The starting design is a 92-residue minibinder with four helices, modelled against an alpha/beta fold hydrolase sequence from Myxococcus.

Target: MGYSMGAAMTRVLMTRAPERVISASLGGAGVEELDPVLRAEAEARDPKGTDPDEQRILDEIAGAPPPDPRFVAAITEAWTAWWPPSIDLYSLRVPVQAVNGEFDAPYSKTVRLERELAGFENVIIPGRTHLTTLIDSRYVDSLVDFLQRNDER

Starting design: MTLRELIEKLVELFRETQKAIYKAKSPEEALEIQTKAVEKAKALFDEYSKENGIDSKRNKAYFASVAPQLFFGYSPEQLEKMLELFFKVFLD

Predicted starting complex, target first:
Amino acid sequence: MGYSMGAAMTRVLMTRAPERVISASLGGAGVEELDPVLRAEAEARDPKGTDPDEQRILDEIAGAPPPDPRFVAAITEAWTAWWPPSIDLYSLRVPVQAVNGEFDAPYSKTVRLERELAGFENVIIPGRTHLTTLIDSRYVDSLVDFLQRNDER
Amino acid sequence: MTLRELIEKLVELFRETQKAIYKAKSPEEALEIQTKAVEKAKALFDEYSKENGIDSKRNKAYFASVAPQLFFGYSPEQLEKMLELFFKVFLD
């Protein structure tokens, strides 16, 4: 399981070592729709909006230096080079969950997952963004409920 | 250990990790460094949470799910502030 970068690590495991995956929860993430027409349709469905709590968090970290752009470039290049060009979702038989904020492109991230996975649960957290979903109790509660139901043994 | 000590250890781990990733010779090495750093962070949280009686499955799952993002989405100075916010909100 994982949120954002942690979901990226989970996705790589689902592709490169699917036999090690009992179930998967993808927070703040999904799988890109490969058909440009279907992708554009999903993007059009994504709700637009703001969350006042996001600005409060950004204000709390305001004034701290941003990440070193050379570090950001290095880790981005590493993930790009390691990122598999495709994932075979039709053959993946384990339960998969996605948990995304309403304002975090929840349809763009999940229309392919919904179509291609045998066992998929899609959770959209109302009113939340990429940042504020992370700190919303509904994210962690959805994650824990999914894990308990699927007993990752 | 105290919450302040946990935060300080996590921030120092992140500084060390950023320097190592910047110097990595390959994508595979960078991802290995990232993976090892996440495991160390989880171990620090496990130690802290056990000592403080908050080592529930919920808290462990939450930290494990967000640790990769915290370590690679922020500068060390931003991470310190984010950890203060996270632990204030989620552990109480």

Binder helix 1 rests on target R70, F71 and I75, and helix 2 on target M9, W79, A81 and W82. Helix 3 spans target Y3 to M9 and L134 to V144. The following loop and helix 4 lie along target I57 to P65.

All structures and binding effects here are computed, not measured. Every swap is in the binder, and each variant is made from and compared with the reference, the best design so far.

## Variant 1

Problem: State whether Q34A/F90A is predicted to be favourable or unfavourable for binding.

Solution: Favourable, and it becomes the reference. In helix 2, Q34 lies against target M9 and hydrogen-bonds to W79, whereas alanine only grazes target I75. Position 90, in helix 4, has no lasting contact either way. Binder P27, T35 and Q69 newly meet target E77, M9 and L134, respectively. A smaller side chain may let the helices settle closer, but neither swap is tested alone.

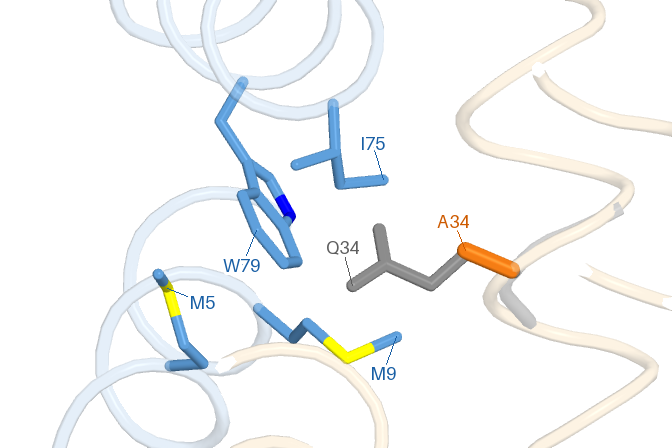
Q34A beside target M5, M9, I75 and W79, with the old side chain gray, the new one orange and target residues blue. In every panel, a dashed line is a polar contact in that particular model; the description keeps to bonds found in a majority of the models.

## Variant 2

Problem: Would Y22A/F87L be expected to help or hurt the interaction?

Solution: Neither, really, so the reference stays. Y22, in helix 1, leans on target R70. Alanine keeps that contact, adds a backbone hydrogen bond to it and reaches target F71, so the ring seems dispensable. Position 87 stays off the interface. Gains elsewhere, such as binder L31 on target A78, may offset losses, such as binder F14 on target F71.

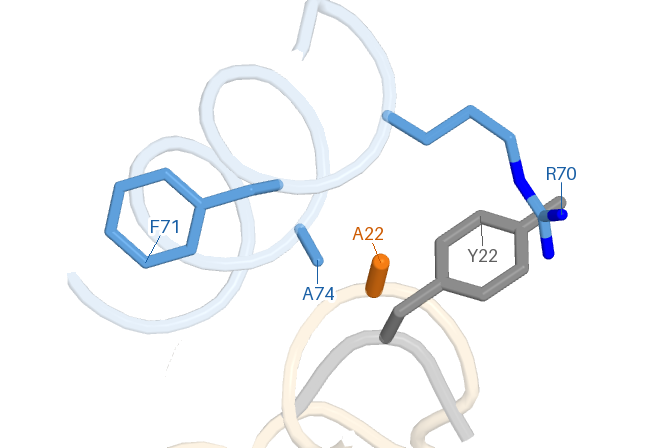
Y22A with target R70, F71 and A74.

## Variant 3

Problem: Does predicted binding get worse or better with R58Q/F72L?

Solution: Worse, most likely, and the swaps are dropped. Both are in helix 3. R58 lies across target V140 and V144 and forms a salt bridge with D141, while uncharged glutamine keeps only V144. At 72, leucine retains target F71 but trades W79 for M5 and W82. Losing either the charge pair or the aromatic ring could be responsible.

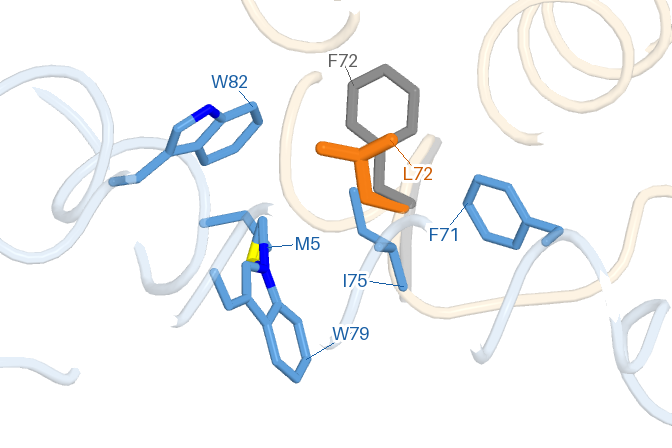
F72L among target M5, F71, I75, W79 and W82.

## Variant 4

Problem: Does R58K/S65D do anything to predicted binding?

Solution: Yes, it weakens it, and the reference stands. Lysine preserves the salt bridge to target D141 and the valine contacts. Aspartate at 65, in helix 3, keeps serine's hydrogen bonds to target Y139 and the Y3 backbone, and adds contacts with Y139, L143 and the G2 backbone. These changes do not explain the decline. Partly burying a negative charge may be costly, and binder T35 and Q69 also lose target M9 and L134.

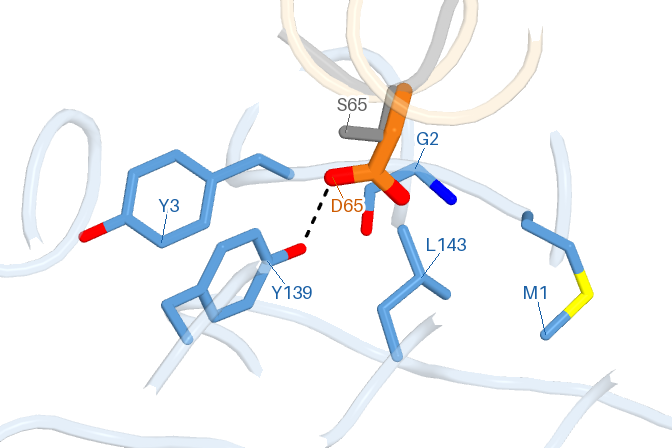
S65D with target M1, G2, Y3, Y139 and L143.

## Variant 5

Problem: Should P68N/M82L be considered a gain-of-binding variant in the model?

Solution: No, predicted binding is about the same, and neither swap is kept. P68, in helix 3, sits on target M5, G6 and M9, and the more polar asparagine lets go of M9. In helix 4, leucine meets target I61 just as methionine does, a like-for-like hydrophobic exchange. New contacts, including binder F86 on target I135, may make up the difference.

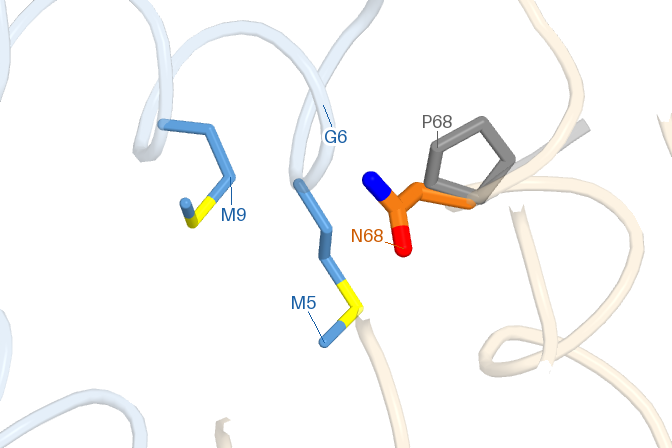
P68N next to target M5, G6 and M9.

## Variant 6

Problem: Is Y22W/M82L favourable or unfavourable for predicted binding?

Solution: Unfavourable, so it is set aside. The binder takes a different pose, with residue 22 moving from target R70 to I61 and A64, and residue 82 losing its hold on target I61. Since M82L is tolerated in variant 5, the bulky tryptophan is the likelier cause.

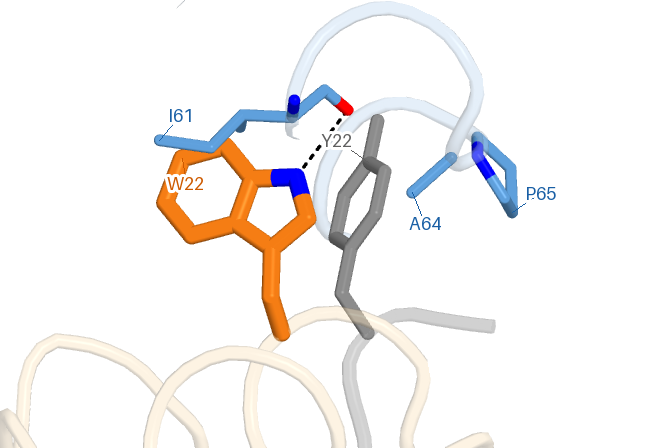
Y22W with target I61, A64 and P65, the old binder laid onto the new pose.

## Variant 7

Problem: Would F14A/Y22A help or hurt the modelled interaction?

Solution: Help, and this is now the reference. Both swaps remove rings from helix 1. Residue 14 gives up target F71, while A22 touches both target R70 and F71. Binder I21 gains target A74 and I75, and binder F72 gains target M5, though binder T35 loses target M9. A slimmer helix plausibly seats better. Y22A is neutral alongside F87L, which points to F14A or the combination.

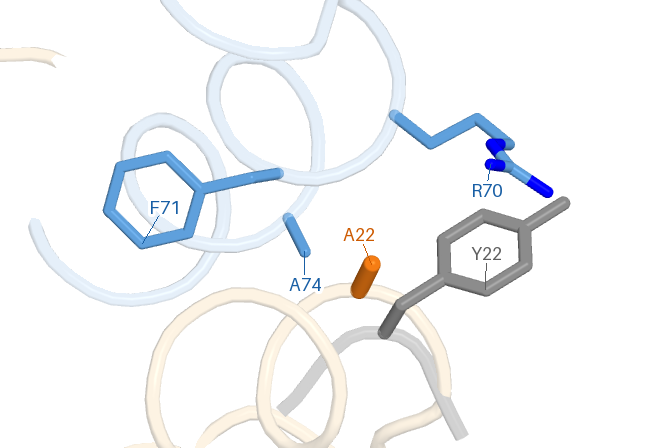
Y22A against target R70, F71 and A74.

## Variant 8

Problem: Is binding expected to get worse or better with S75D/E77M?

Solution: Much worse, and the reference is unchanged. Loop residue S75 hydrogen-bonds to the backbone of target P65 and nestles against P66 and P67. Binder E77, in helix 4, also rests on target P65. The variant adopts another pose, where D75 merely brushes target F71 and M77 has no stable partner. A charged group may fit poorly against these prolines, though E77M could contribute.

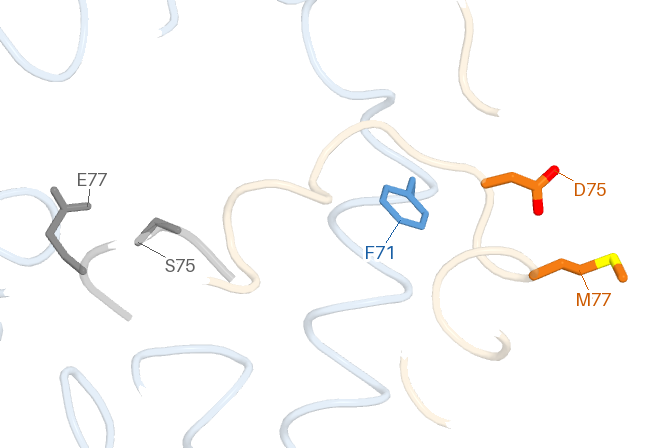
S75D/E77M with target F71, the old binder laid onto the new pose.

## Variant 9

Problem: Does R58E/Y62F affect computed binding at all?

Solution: Yes, it weakens it, so it is not carried forward. Glutamate keeps target V144 and hydrogen-bonds to Q148, but loses V140 and the salt bridge to D141, which it may now repel. At 62, in helix 3, phenylalanine still covers target Y139 and V140 but lacks the hydroxyl that bonds to the L134 backbone. Either loss could matter.

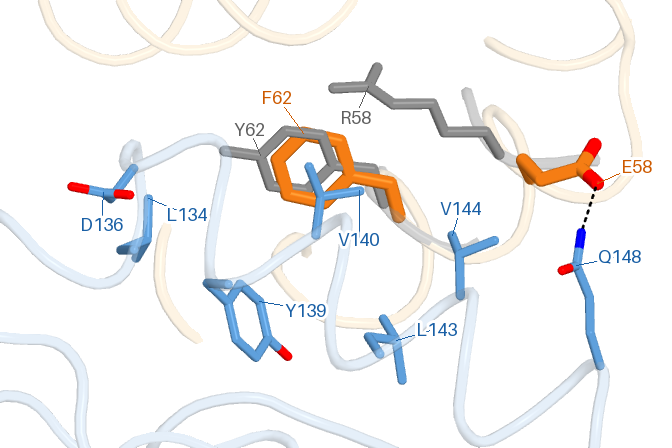
R58E/Y62F with target L134, Y139, V140, V144 and Q148.

## Variant 10

Problem: Should K57A/Y62G count as a predicted gain of binding?

Solution: No, it comes out neutral, and the reference stays. Position 57, in helix 3, makes no lasting contact before or after. Glycine at 62 gives up tyrosine's hydrogen bond and packing, leaving only a faint touch on target V140. New contacts, including a salt bridge from binder K81 to target E60, may compensate. That tolerance suggests R58E is the main problem in variant 9.

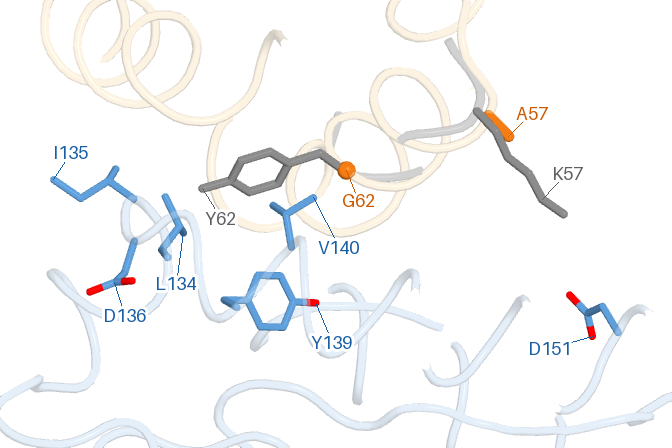
K57A/Y62G with target L134, Y139, V140 and D151.

## Variant 11

Problem: State whether Q78D/M82Y looks favourable or unfavourable in the model.

Solution: Strongly unfavourable, and it is discarded. In helix 4, residue 78 leaves target I61 for A64 and hydrogen-bonds to its backbone. Tyrosine at 82 keeps target I61 but exchanges I57 for L131 and L134. Binder Y74, S75 and E77 lose their packing on target I61, P66 and P65, respectively. A new charge and a larger ring may together pry this edge loose.

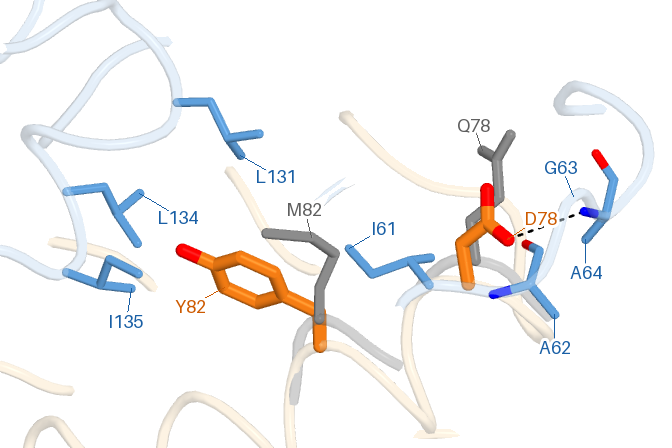
Q78D/M82Y with target I61, A64, L131 and L134.

## Variant 12

Problem: Would R58Q/F72Y be predicted to help or hurt?

Solution: Hurt, by a large margin, so the reference holds. The pose changes: residue 58 leaves target V140, D141 and V144 and just skims R20, while residue 72 leaves target M5 and F71 and hardly reaches A64. R58Q keeps the pose in variant 3, so the added hydroxyl may be unwelcome in this greasy spot, although the reference also differs.

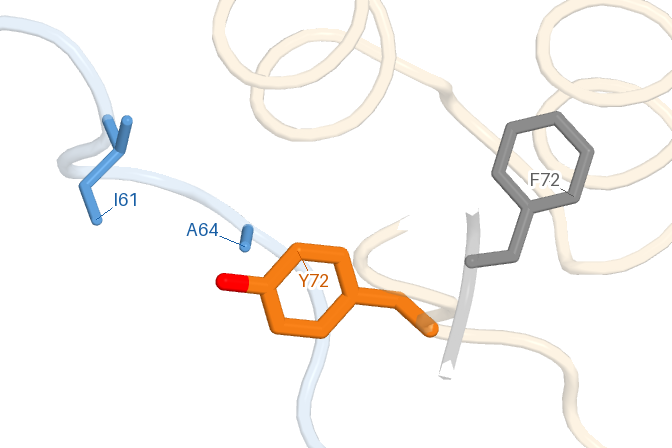
F72Y with target I61 and A64, the old binder laid onto the new pose.

## Variant 13

Problem: Does modelled binding get worse or better with K57Q/Q78H?

Solution: Worse, most likely, and the swaps are not kept. The binder docks differently. Residue 57, previously free, lies against target R20 and hydrogen-bonds to it, while residue 78 loses target I61. Alanine at 57 is tolerated in variant 10, so suspicion falls more on histidine, whose rigid ring may fit less well than flexible glutamine.

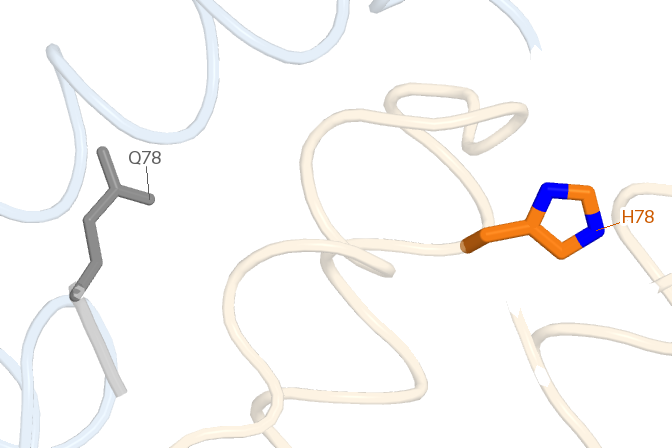
Q78H, the old binder laid onto the new pose, with no target residue near enough to draw.

## Variant 14

Problem: Does A22Y/D55S do anything to predicted binding?

Solution: Not really, so the reference keeps A22 and D55. The restored tyrosine retains target R70 and F71, reaches D68 and hydrogen-bonds to R70. Loop position 55 stays clear of the target. The extra contacts bring no evident benefit, agreeing with variant 2 that alanine and tyrosine serve similarly here.

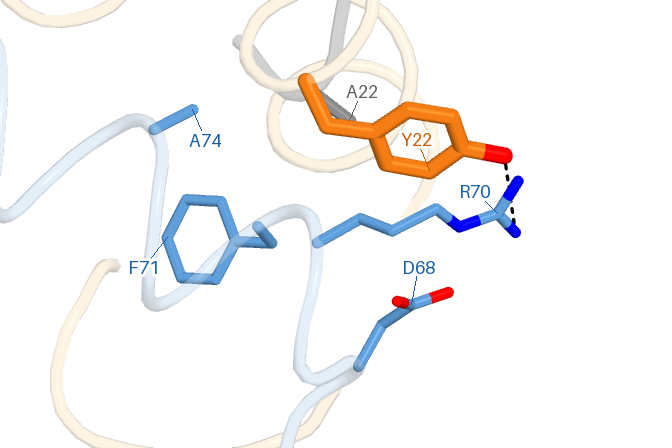
A22Y with target D68, R70, F71 and A74.

## Variant 15

Problem: Should Q18M/A61E be considered a predicted gain-of-binding variant?

Solution: No, it is expected to lose a great deal of binding, and it is dropped. Q18, in helix 1, rests on target F71, and A61, in helix 3, lightly touches target M1, L143 and L147. In the variant's altered pose, M18 only grazes target L134, and E61 target R20. Glutamate seems ill suited to alanine's nonpolar surroundings, but Q18M may share the blame.

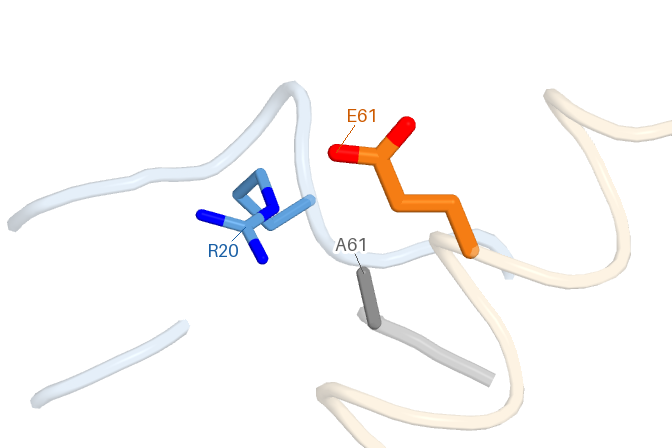
A61E with target R20, the old binder laid onto the new pose.

## Variant 16

Problem: Is A61R/S75T predicted to be favourable or unfavourable?

Solution: Unfavourable, and the reference remains. The pose shifts, and arginine keeps only a glancing contact with target M1. Threonine has a hydroxyl like serine, yet loses the bond to target P65 and the packing on P66 and P67. Binder I21 also leaves target A74 and I75. Both positions may be too tight for larger side chains.

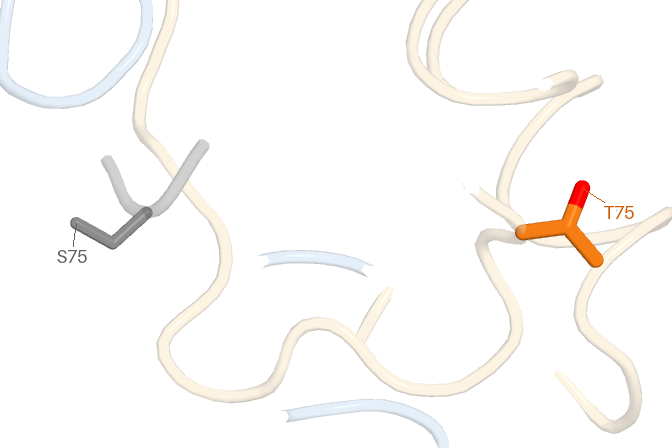
S75T, the old binder laid onto the new pose, with no target residue in drawing range.

## What the target wants

The best design overall is variant 7, carrying F14A/Y22A/Q34A/F90A. It is predicted to bind better than the start, with a confidently modelled interface.

Final design: MTLRELIEKLVELARETQKAIAKAKSPEEALEIATKAVEKAKALFDEYSKENGIDSKRNKAYFASVAPQLFFGYSPEQLEKMLELFFKVALD

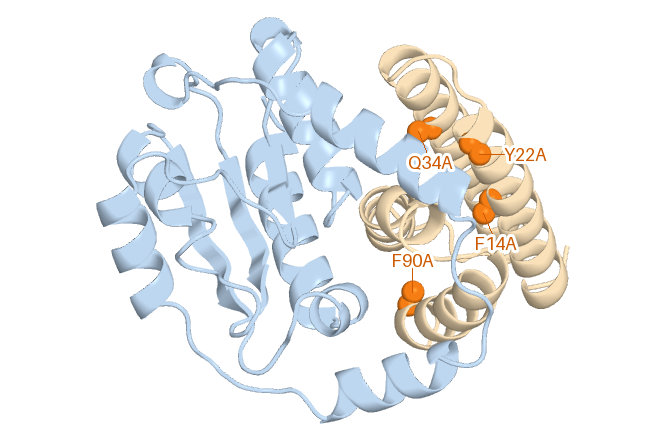
The final complex, target pale blue and binder pale orange, with side chains that differ from the start as orange spheres.

Because the swaps come in pairs, these preferences are inferences. Along helix 3, the predictions favor arginine at 58 facing target D141, V140 and V144, alanine at 61, serine at 65 beside target Y3 and Y139, and phenylalanine at 72 against target M5 and F71. Binder Q69 bonds to target S4 and M5, though it is never varied. Binder positions 62 and 68 touch the target but appear more forgiving.

Along the target's I57 to P67 stretch, the predictions favor a small hydrogen-bonding serine at binder 75, glutamine at 78, and methionine or leucine at 82. Near target F71 and I75, they favor alanine at binder 14 and 34, with Q18 and I21 supplying the packing and either alanine or tyrosine at 22.

They disfavor replacing R58, even with lysine, adding charge at binder 61, 65, 75 or 78, and introducing bulkier rings at 22, 72 or 82.